A binder for the protein component of bacterial ribonuclease P has to deal with two kinds of chemistry at once. The site is rich in arginine and lysine, whose charged tips like water or an acidic partner, yet among them lie leucines, a phenylalanine and a valine that prefer to be covered. These residues are spread over helices, strands and a loop.

The target sequence is: MPVLQTRKEFLRVQGHGRKFRGKHLLLLIANGPNRIGLTVSRKVGNAVIRNRVRRRLREILRTHPDLLCSGYDHVVVALPSAAGAEYFTMTEELTCLLERARDWVSHKRSSSD

The starting design, a 63-residue helical minibinder, is: QEEENRAIARLAEKISAWLENGGEDPAERRMLEREIKKFAKQTKDEDLKIIYEILLDMLEDDD

The predicted pose of the binder on its target:
Amino acid sequence: MPVLQTRKEFLRVQGHGRKFRGKHLLLLIANGPNRIGLTVSRKVGNAVIRNRVRRRLREILRTHPDLLCSGYDHVVVALPSAAGAEYFTMTEELTCLLERARDWVSHKRSSSD
Amino acid sequence: QEEENRAIARLAEKISAWLENGGEDPAERRMLEREIKKFAKQTKDEDLKIIYEILLDMLEDDD
């Protein structure tokens, strides 16, 4: 699973990307070579808590690769409430956001043909 | 909400330009920090406050 590596790469997606908002997560997508980035707000908690949230999000993305939008970079942002969210709640929310993004991409591609 | 989306995009572009110029001008960094903090304080959308704070973290090279 290719990853965003630089602050510039994250900035492009986070600044210009199409936003899909949930309760605990924010999904941003921008045209790109299928890279994935995870951003966890410092207000989520200390480093131990933030790393746990990163691992959970990584696992959700690893187990749902078909939901990712081909031709797009994705950034998933964990909002402060993510620290208290159950794993299944985060899974349902992230998969819902990814499905919404896929629907948006599909509609956009039909329009631009 | 759309005004804040444009502000976020503009801030991201300024930070990216600052990084492309070497990311070492402390006066420009401080100016960007003040601008981001101003938007973060003024917004009433708690989720957007987090986005502004993420942009600020990118200036500080913090995880």
């Amino acid at each position: 699973m290719p990853v965003l590596q630089t602050r510039k790469e994250f900035l492009r997606v986070q600044g210009h990307g199409r936003k899909f908002r949930g309760k605990h997560l924010l999904l941003l997508i921008a045209n790109g070579p299928n890279r994935i980035g995870l951003t966890v707000s410092r207000k989520v908690g200390n480093a131990v808590i933030r790393n746990r949230v990163r691992r959970r999000l990584r696992e959700i993305l690893r187990t749902h690769p078909d939901l990712l939008c081909s031709g797009y970079d994705h950034v998933v942002v964990a909002l402060p409430s993510a620290a208290g969210a159950e794993y299944f709640t985060m899974t349902e929310e992230l998969t819902c956001l990814l499905e919404r993004a896929r629907d948006w991409v599909s509609h956009k591609r039909s329009s631009s043909d | 909400q759309e005004e804040e989306n444009r502000a976020i995009a503009r801030l991201a572009e300024k930070i990216s330009a600052w990084l492309e110029n070497g990311g070492e001008d402390p006066a420009e960094r401080r100016m960007l920090e003040r601008e981001i903090k101003k938007f973060a304080k003024q917004t009433k959308d708690e989720d957007l406050k987090i986005i502004y704070e993420i942009l600020l973290d990118m200036l500080e090279d913090d995880d």

The binder meets the target mainly through its first and third helices. All the structures and outcomes here are computed, and none has been confirmed by experiment. Every substitution is in the binder, and each mutant is made from the best design so far and compared with it.

We begin with Q1K+M58D. Q1 has no steady contact with the target, while M58, in the third helix, rests on the target's F10 and L11 and makes a backbone hydrogen bond to its R7. Once the pair is made, the predicted interaction is about as strong as before, so the starting design stays. K1 remains unengaged. D58 keeps the backbone bond and the L11 contact, and trades F10 for a hydrogen bond to the target's Q14, which may offset packing lost here and elsewhere along the helix.

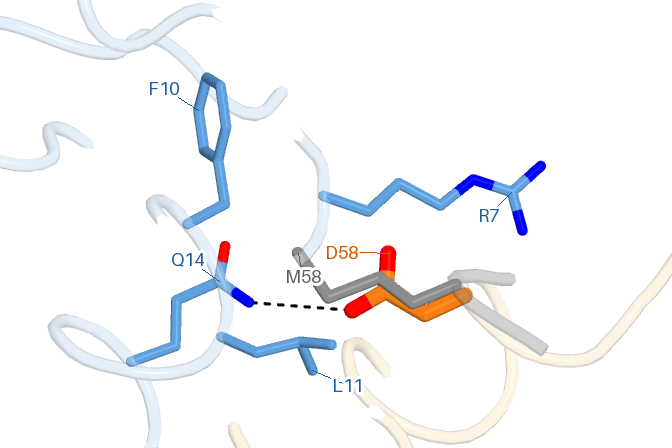
M58D beside the target's R7, F10, L11 and Q14, with the old side chain in gray, the new one in orange and target residues in blue. These views use one predicted model apiece and draw its polar contacts as dashes; the text counts only contacts that most of the models share.

Q1L+D61E changes the same idle first residue along with D61, which only grazes the target's R7. This mutant is predicted to bind about as well as the starting design and is set aside. L1 finds no partner, while the longer E61 forms a salt bridge with R7. An exposed ion pair may earn little, since water already serves both charges well.

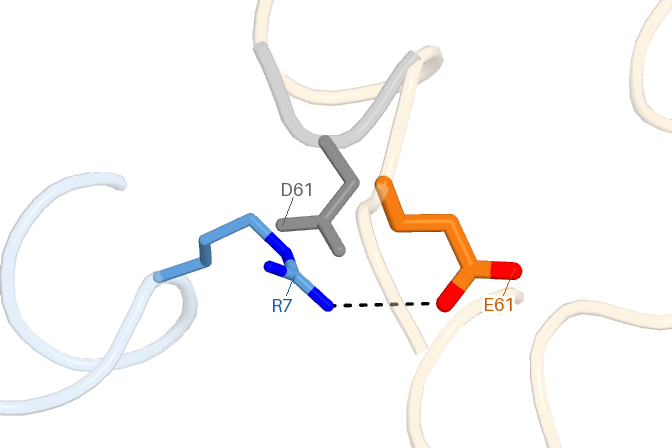
D61E and the target's R7.

In A9V+I50K, the first-helix A9 lies against the target's H16, and the third-helix I50 against its S41, L79 and P80. When these substitutions are introduced, the modelled complex is weaker, with no reliable binding arrangement. Valine may crowd the histidine, or lysine may be unwelcome on a greasy patch of a positive protein. The pair cannot tell us which.

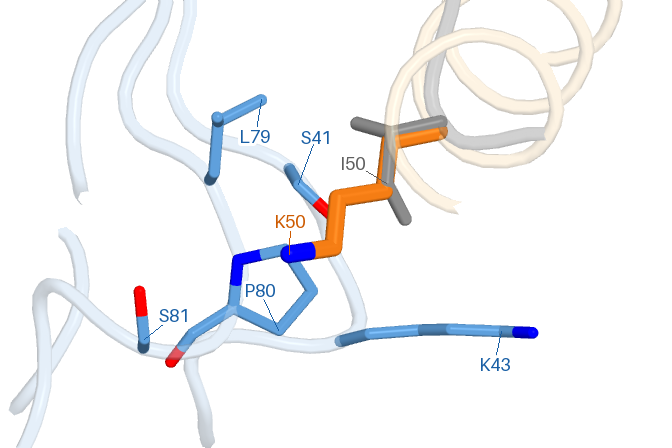
I50K laid onto the earlier design's pose, with the target's S41, K43, L79, P80 and S81.

L19F alters a first-helix leucine that leans on the target's R7. Adding it should make binding tighter, and it becomes the best design so far. F19 keeps R7 and also reaches the target's L11. A broad aromatic ring plausibly suits both the arginine and the leucine, though contacts also shift along the third helix.

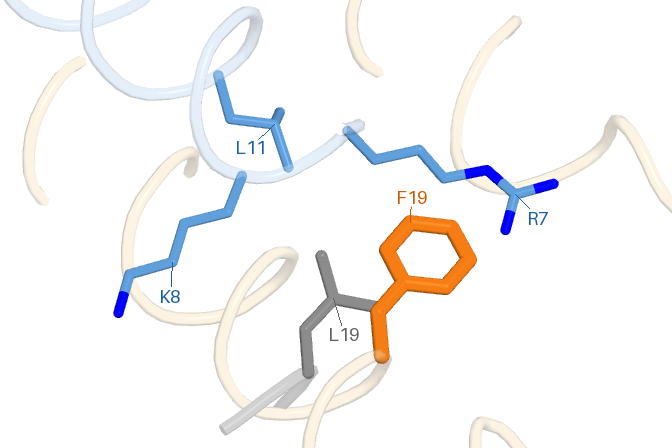
L19F among the target's R7, K8 and L11.

E13A removes a first-helix carboxylate that hydrogen bonds to the target's H16. In the prediction, this reduces binding, so E13 stays. A13 has no lasting contact with the target, which suggests that the bond to histidine is worth having.

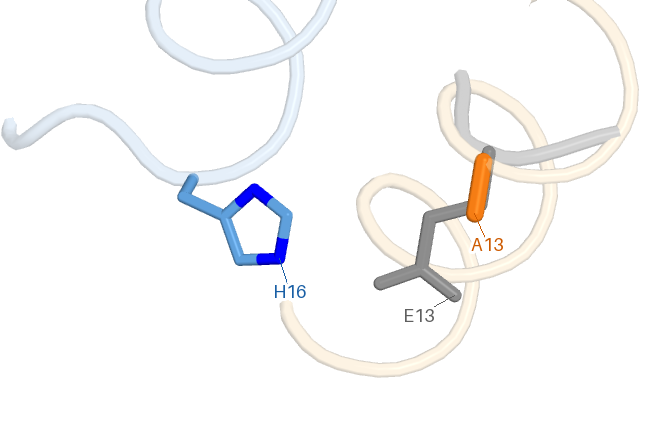
E13A and the target's H16.

S16E+L55N changes two lightly engaged residues: S16 brushes the target's K8 and L11, and L55 brushes that same L11. Here predicted affinity falls sharply, and no convincing complex emerges. Either glutamate or asparagine could be a poor neighbor for the target's leucine, and losing L55 might also loosen the binder's own core.

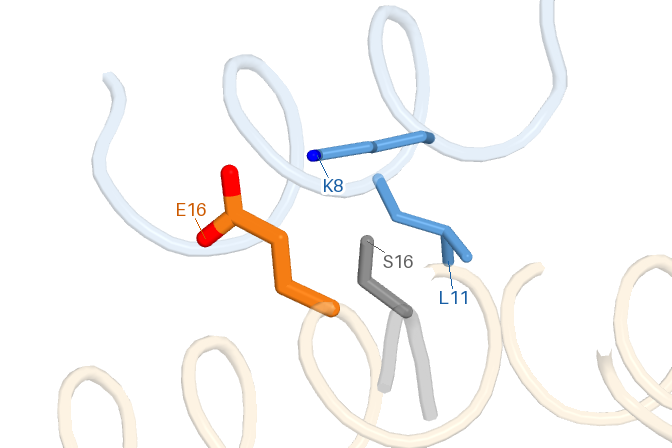
S16E near the target's K8 and L11.

E53N takes the charge off a third-helix residue that forms a salt bridge with the target's K43. With this substitution, the computed interaction is essentially preserved, and the best design so far is unchanged. N53 has no steady partner, so this bridge appears dispensable.

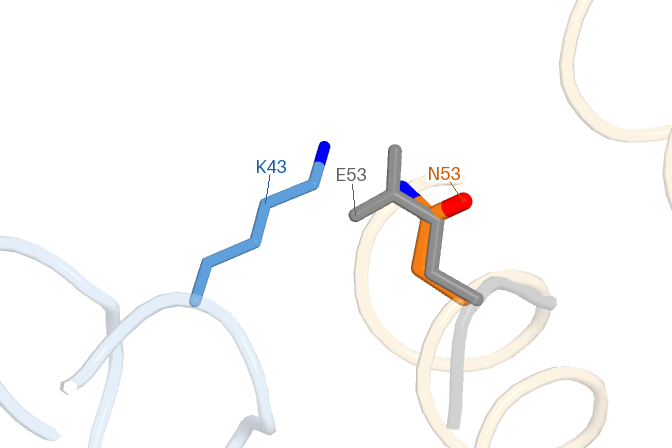
E53N and the target's K43.

N5W+I8Q sits early in the first helix, where N5 hydrogen bonds to the target's K19 and I8 lies on its G15. The mutant is expected to bind less strongly and is dropped. W5 packs on K19 without the hydrogen bond, while Q8 stays on G15 and bonds to its backbone. Elsewhere, binder L48 loses the target's K19 and binder D61 loses a salt bridge to the target's R42. The new contacts seem not to repay the losses, but neither substitution can be singled out.

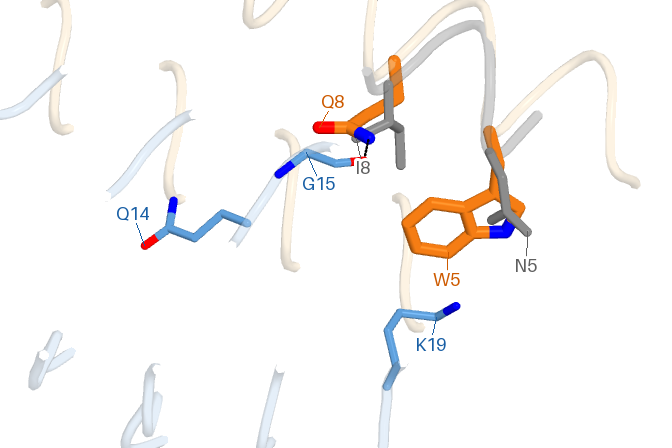
N5W+I8Q with the target's Q14, G15 and K19.

S16L puts a larger, nonpolar side chain where serine skims the target's K8 and L11. When it is introduced, the predicted complex is weaker, so serine stays. L16 does pack on both residues, but the distant bridge from binder D61 to the target's R42 disappears. Perhaps the extra bulk nudges the binder out of place, which would also fit the result with glutamate here.

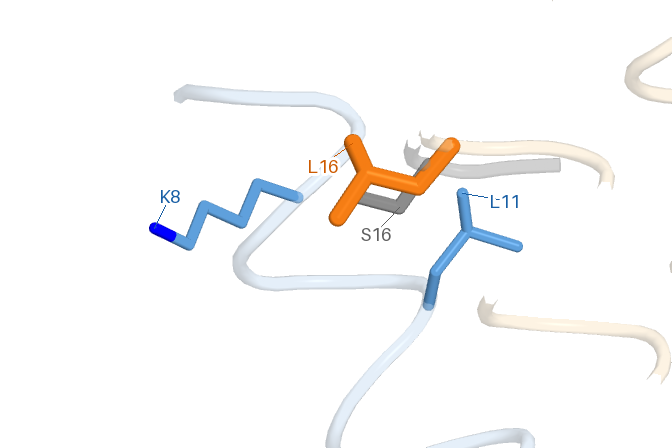
S16L against the target's K8 and L11.

L48P+I54W changes two third-helix residues that face the target's strands, L48 on K19 and I54 on T39 and V77. Adding the pair should make binding much weaker, and the mutant has no dependable pose. Proline can disrupt a helix and tryptophan may be too large for the space, so either could be responsible.

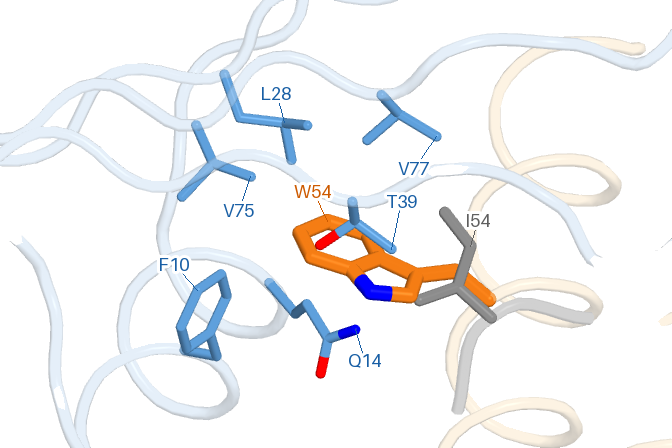
I54W among the target's F10, Q14, L28, T39, V75 and V77.

D47T, near the start of the third helix, replaces an aspartate that touches the target's K19 and R21 and forms a salt bridge with the arginine. It boosts predicted binding and is carried forward with L19F. T47 keeps both neighbors, hydrogen bonds to R21 and adds the target's L26. Threonine's hydroxyl and methyl probably match this half-polar, half-greasy spot better than a carboxylate does.

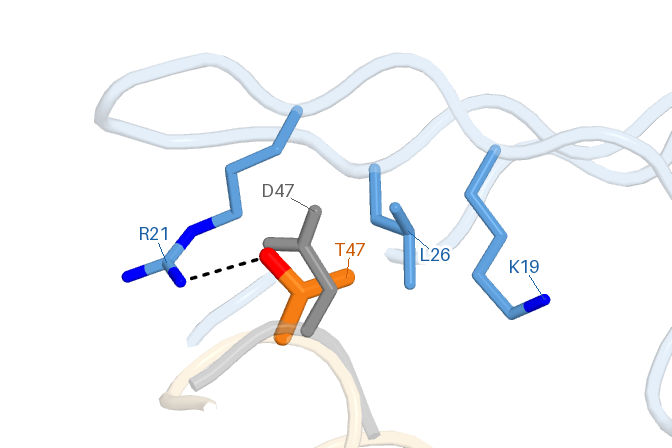
D47T with the target's K19, R21 and L26.

One turn along, I51L reshapes a side chain resting on the target's K19 and L26. Predicted affinity holds roughly steady, and the substitution is not kept. L51 extends to the target's L28, but binder I8 loses its packing on the target's G15, so gain and loss may cancel.

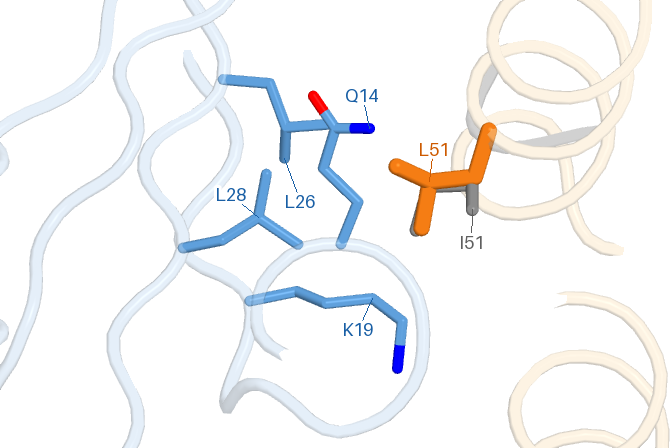
I51L with the target's Q14, K19, L26 and L28.

E13D+I51L combines that substitution with a shortening of the glutamate bonded to the target's H16. Once both are made, the modelled interaction is strengthened, and both join the best design so far. L51 again reaches the target's L28, while D13 keeps the hydrogen bond and also packs against H16. Since I51L alone changed little, the gain points to the shorter acid, either by itself or in concert with L51.

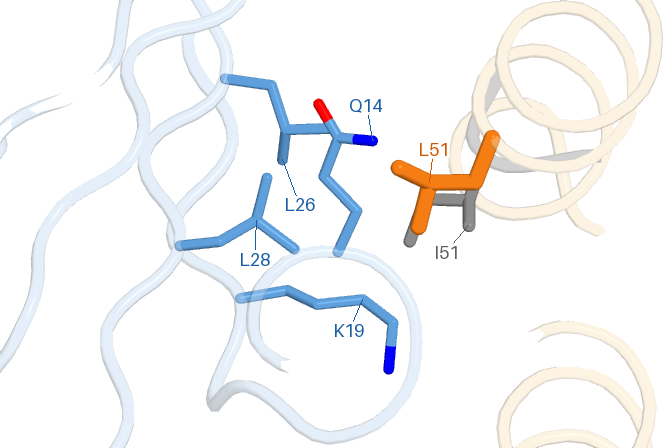
I51L in the double mutant, with the target's Q14, K19, L26 and L28.

N5D+Q42E turns two amides into acids. N5 hydrogen bonds to the target's K19, while binder Q42, in the second helix, has no steady contact. The mutant is predicted to bind about as strongly as the best design so far and is not adopted. D5 makes a salt bridge with K19 and E42 stays unengaged. Extra negative charge seems to buy little here, even against so positive a target.

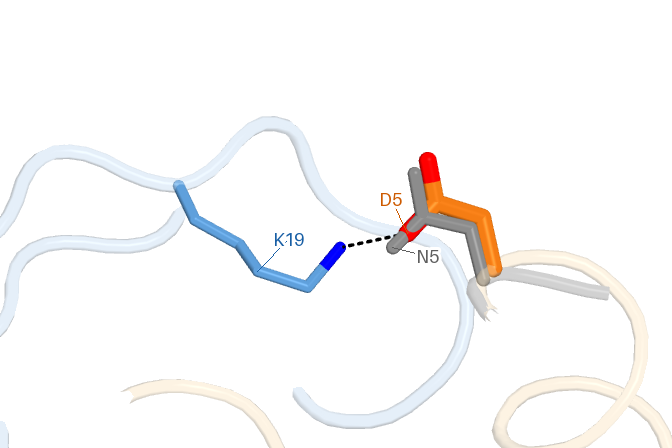
N5D and the target's K19.

A12D+D61A replaces a first-helix alanine that sits on the target's L11 and an aspartate that barely reaches its R7. When the pair is introduced, the computed complex is far weaker and has no trustworthy pose. Pressing a charge against leucine is a plausible cause, although the loss of D61 may contribute.

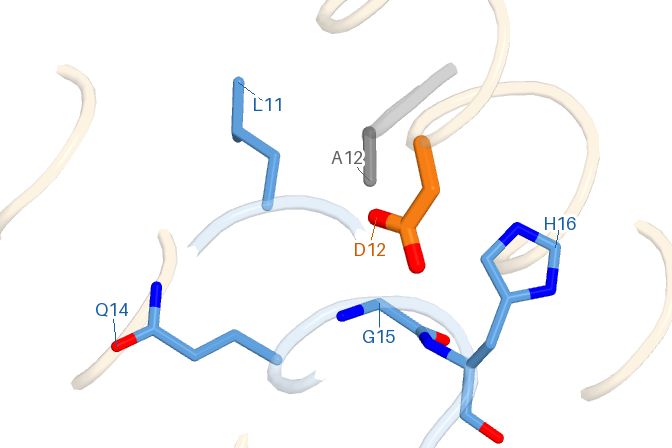
A12D laid onto the earlier design's pose, with the target's L11, Q14, G15 and H16.

I8L+I15V adjusts two first-helix isoleucines. By now I8 only grazes the target's G15, while I15 rests on its L11. Adding these substitutions should tighten binding, and both are kept. L8 packs on G15 and V15 holds on to L11. Binder S16 takes up contact with that leucine as A12 gives it up, and binder E60 gains a salt bridge to the target's R42. The helix may be settling into a better fit, but the credit belongs to the pair.

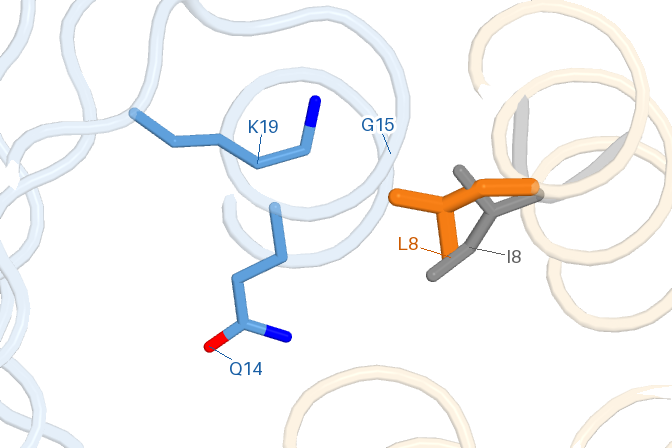
I8L with the target's Q14, G15 and K19.

The best design overall carries I8L+E13D+I15V+L19F+D47T+I51L. It is predicted to bind far better than the starting design, with a confidently modelled interface.

Its sequence is: QEEENRALARLADKVSAWFENGGEDPAERRMLEREIKKFAKQTKDETLKILYEILLDMLEDDD

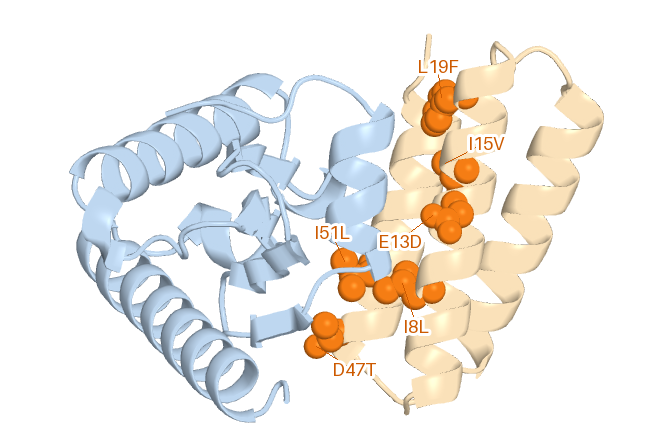
The final complex, with the target in pale blue, the binder in pale orange and side chains that differ from the start as orange spheres.

The predictions favor a binder that covers this target's nonpolar patches with closely fitting side chains. On the first helix, that means an aromatic F19 by the target's R7, a modest V15 and small S16 at its L11, L8 on its G15, and a short acid, D13, bonded to its H16. On the third helix, T47 offers a hydrogen bond to the target's R21 and packing on its L26. Binder I50, L51 and I54 supply aliphatic cover for the target's L79, L26, L28 and V77, and M58 lies against its R7 and L11.

Salt bridges appear to matter less: adding one at binder position 5 or 61, or removing the one at 53, leaves predicted binding about the same. The predictions disfavor extra bulk at position 16 and loss of the hydrogen bond at 13. More tentatively, since these changes came in pairs, they warn against charge at 12 or 50, a polar residue at 55, proline at 48 and a very large side chain at 54.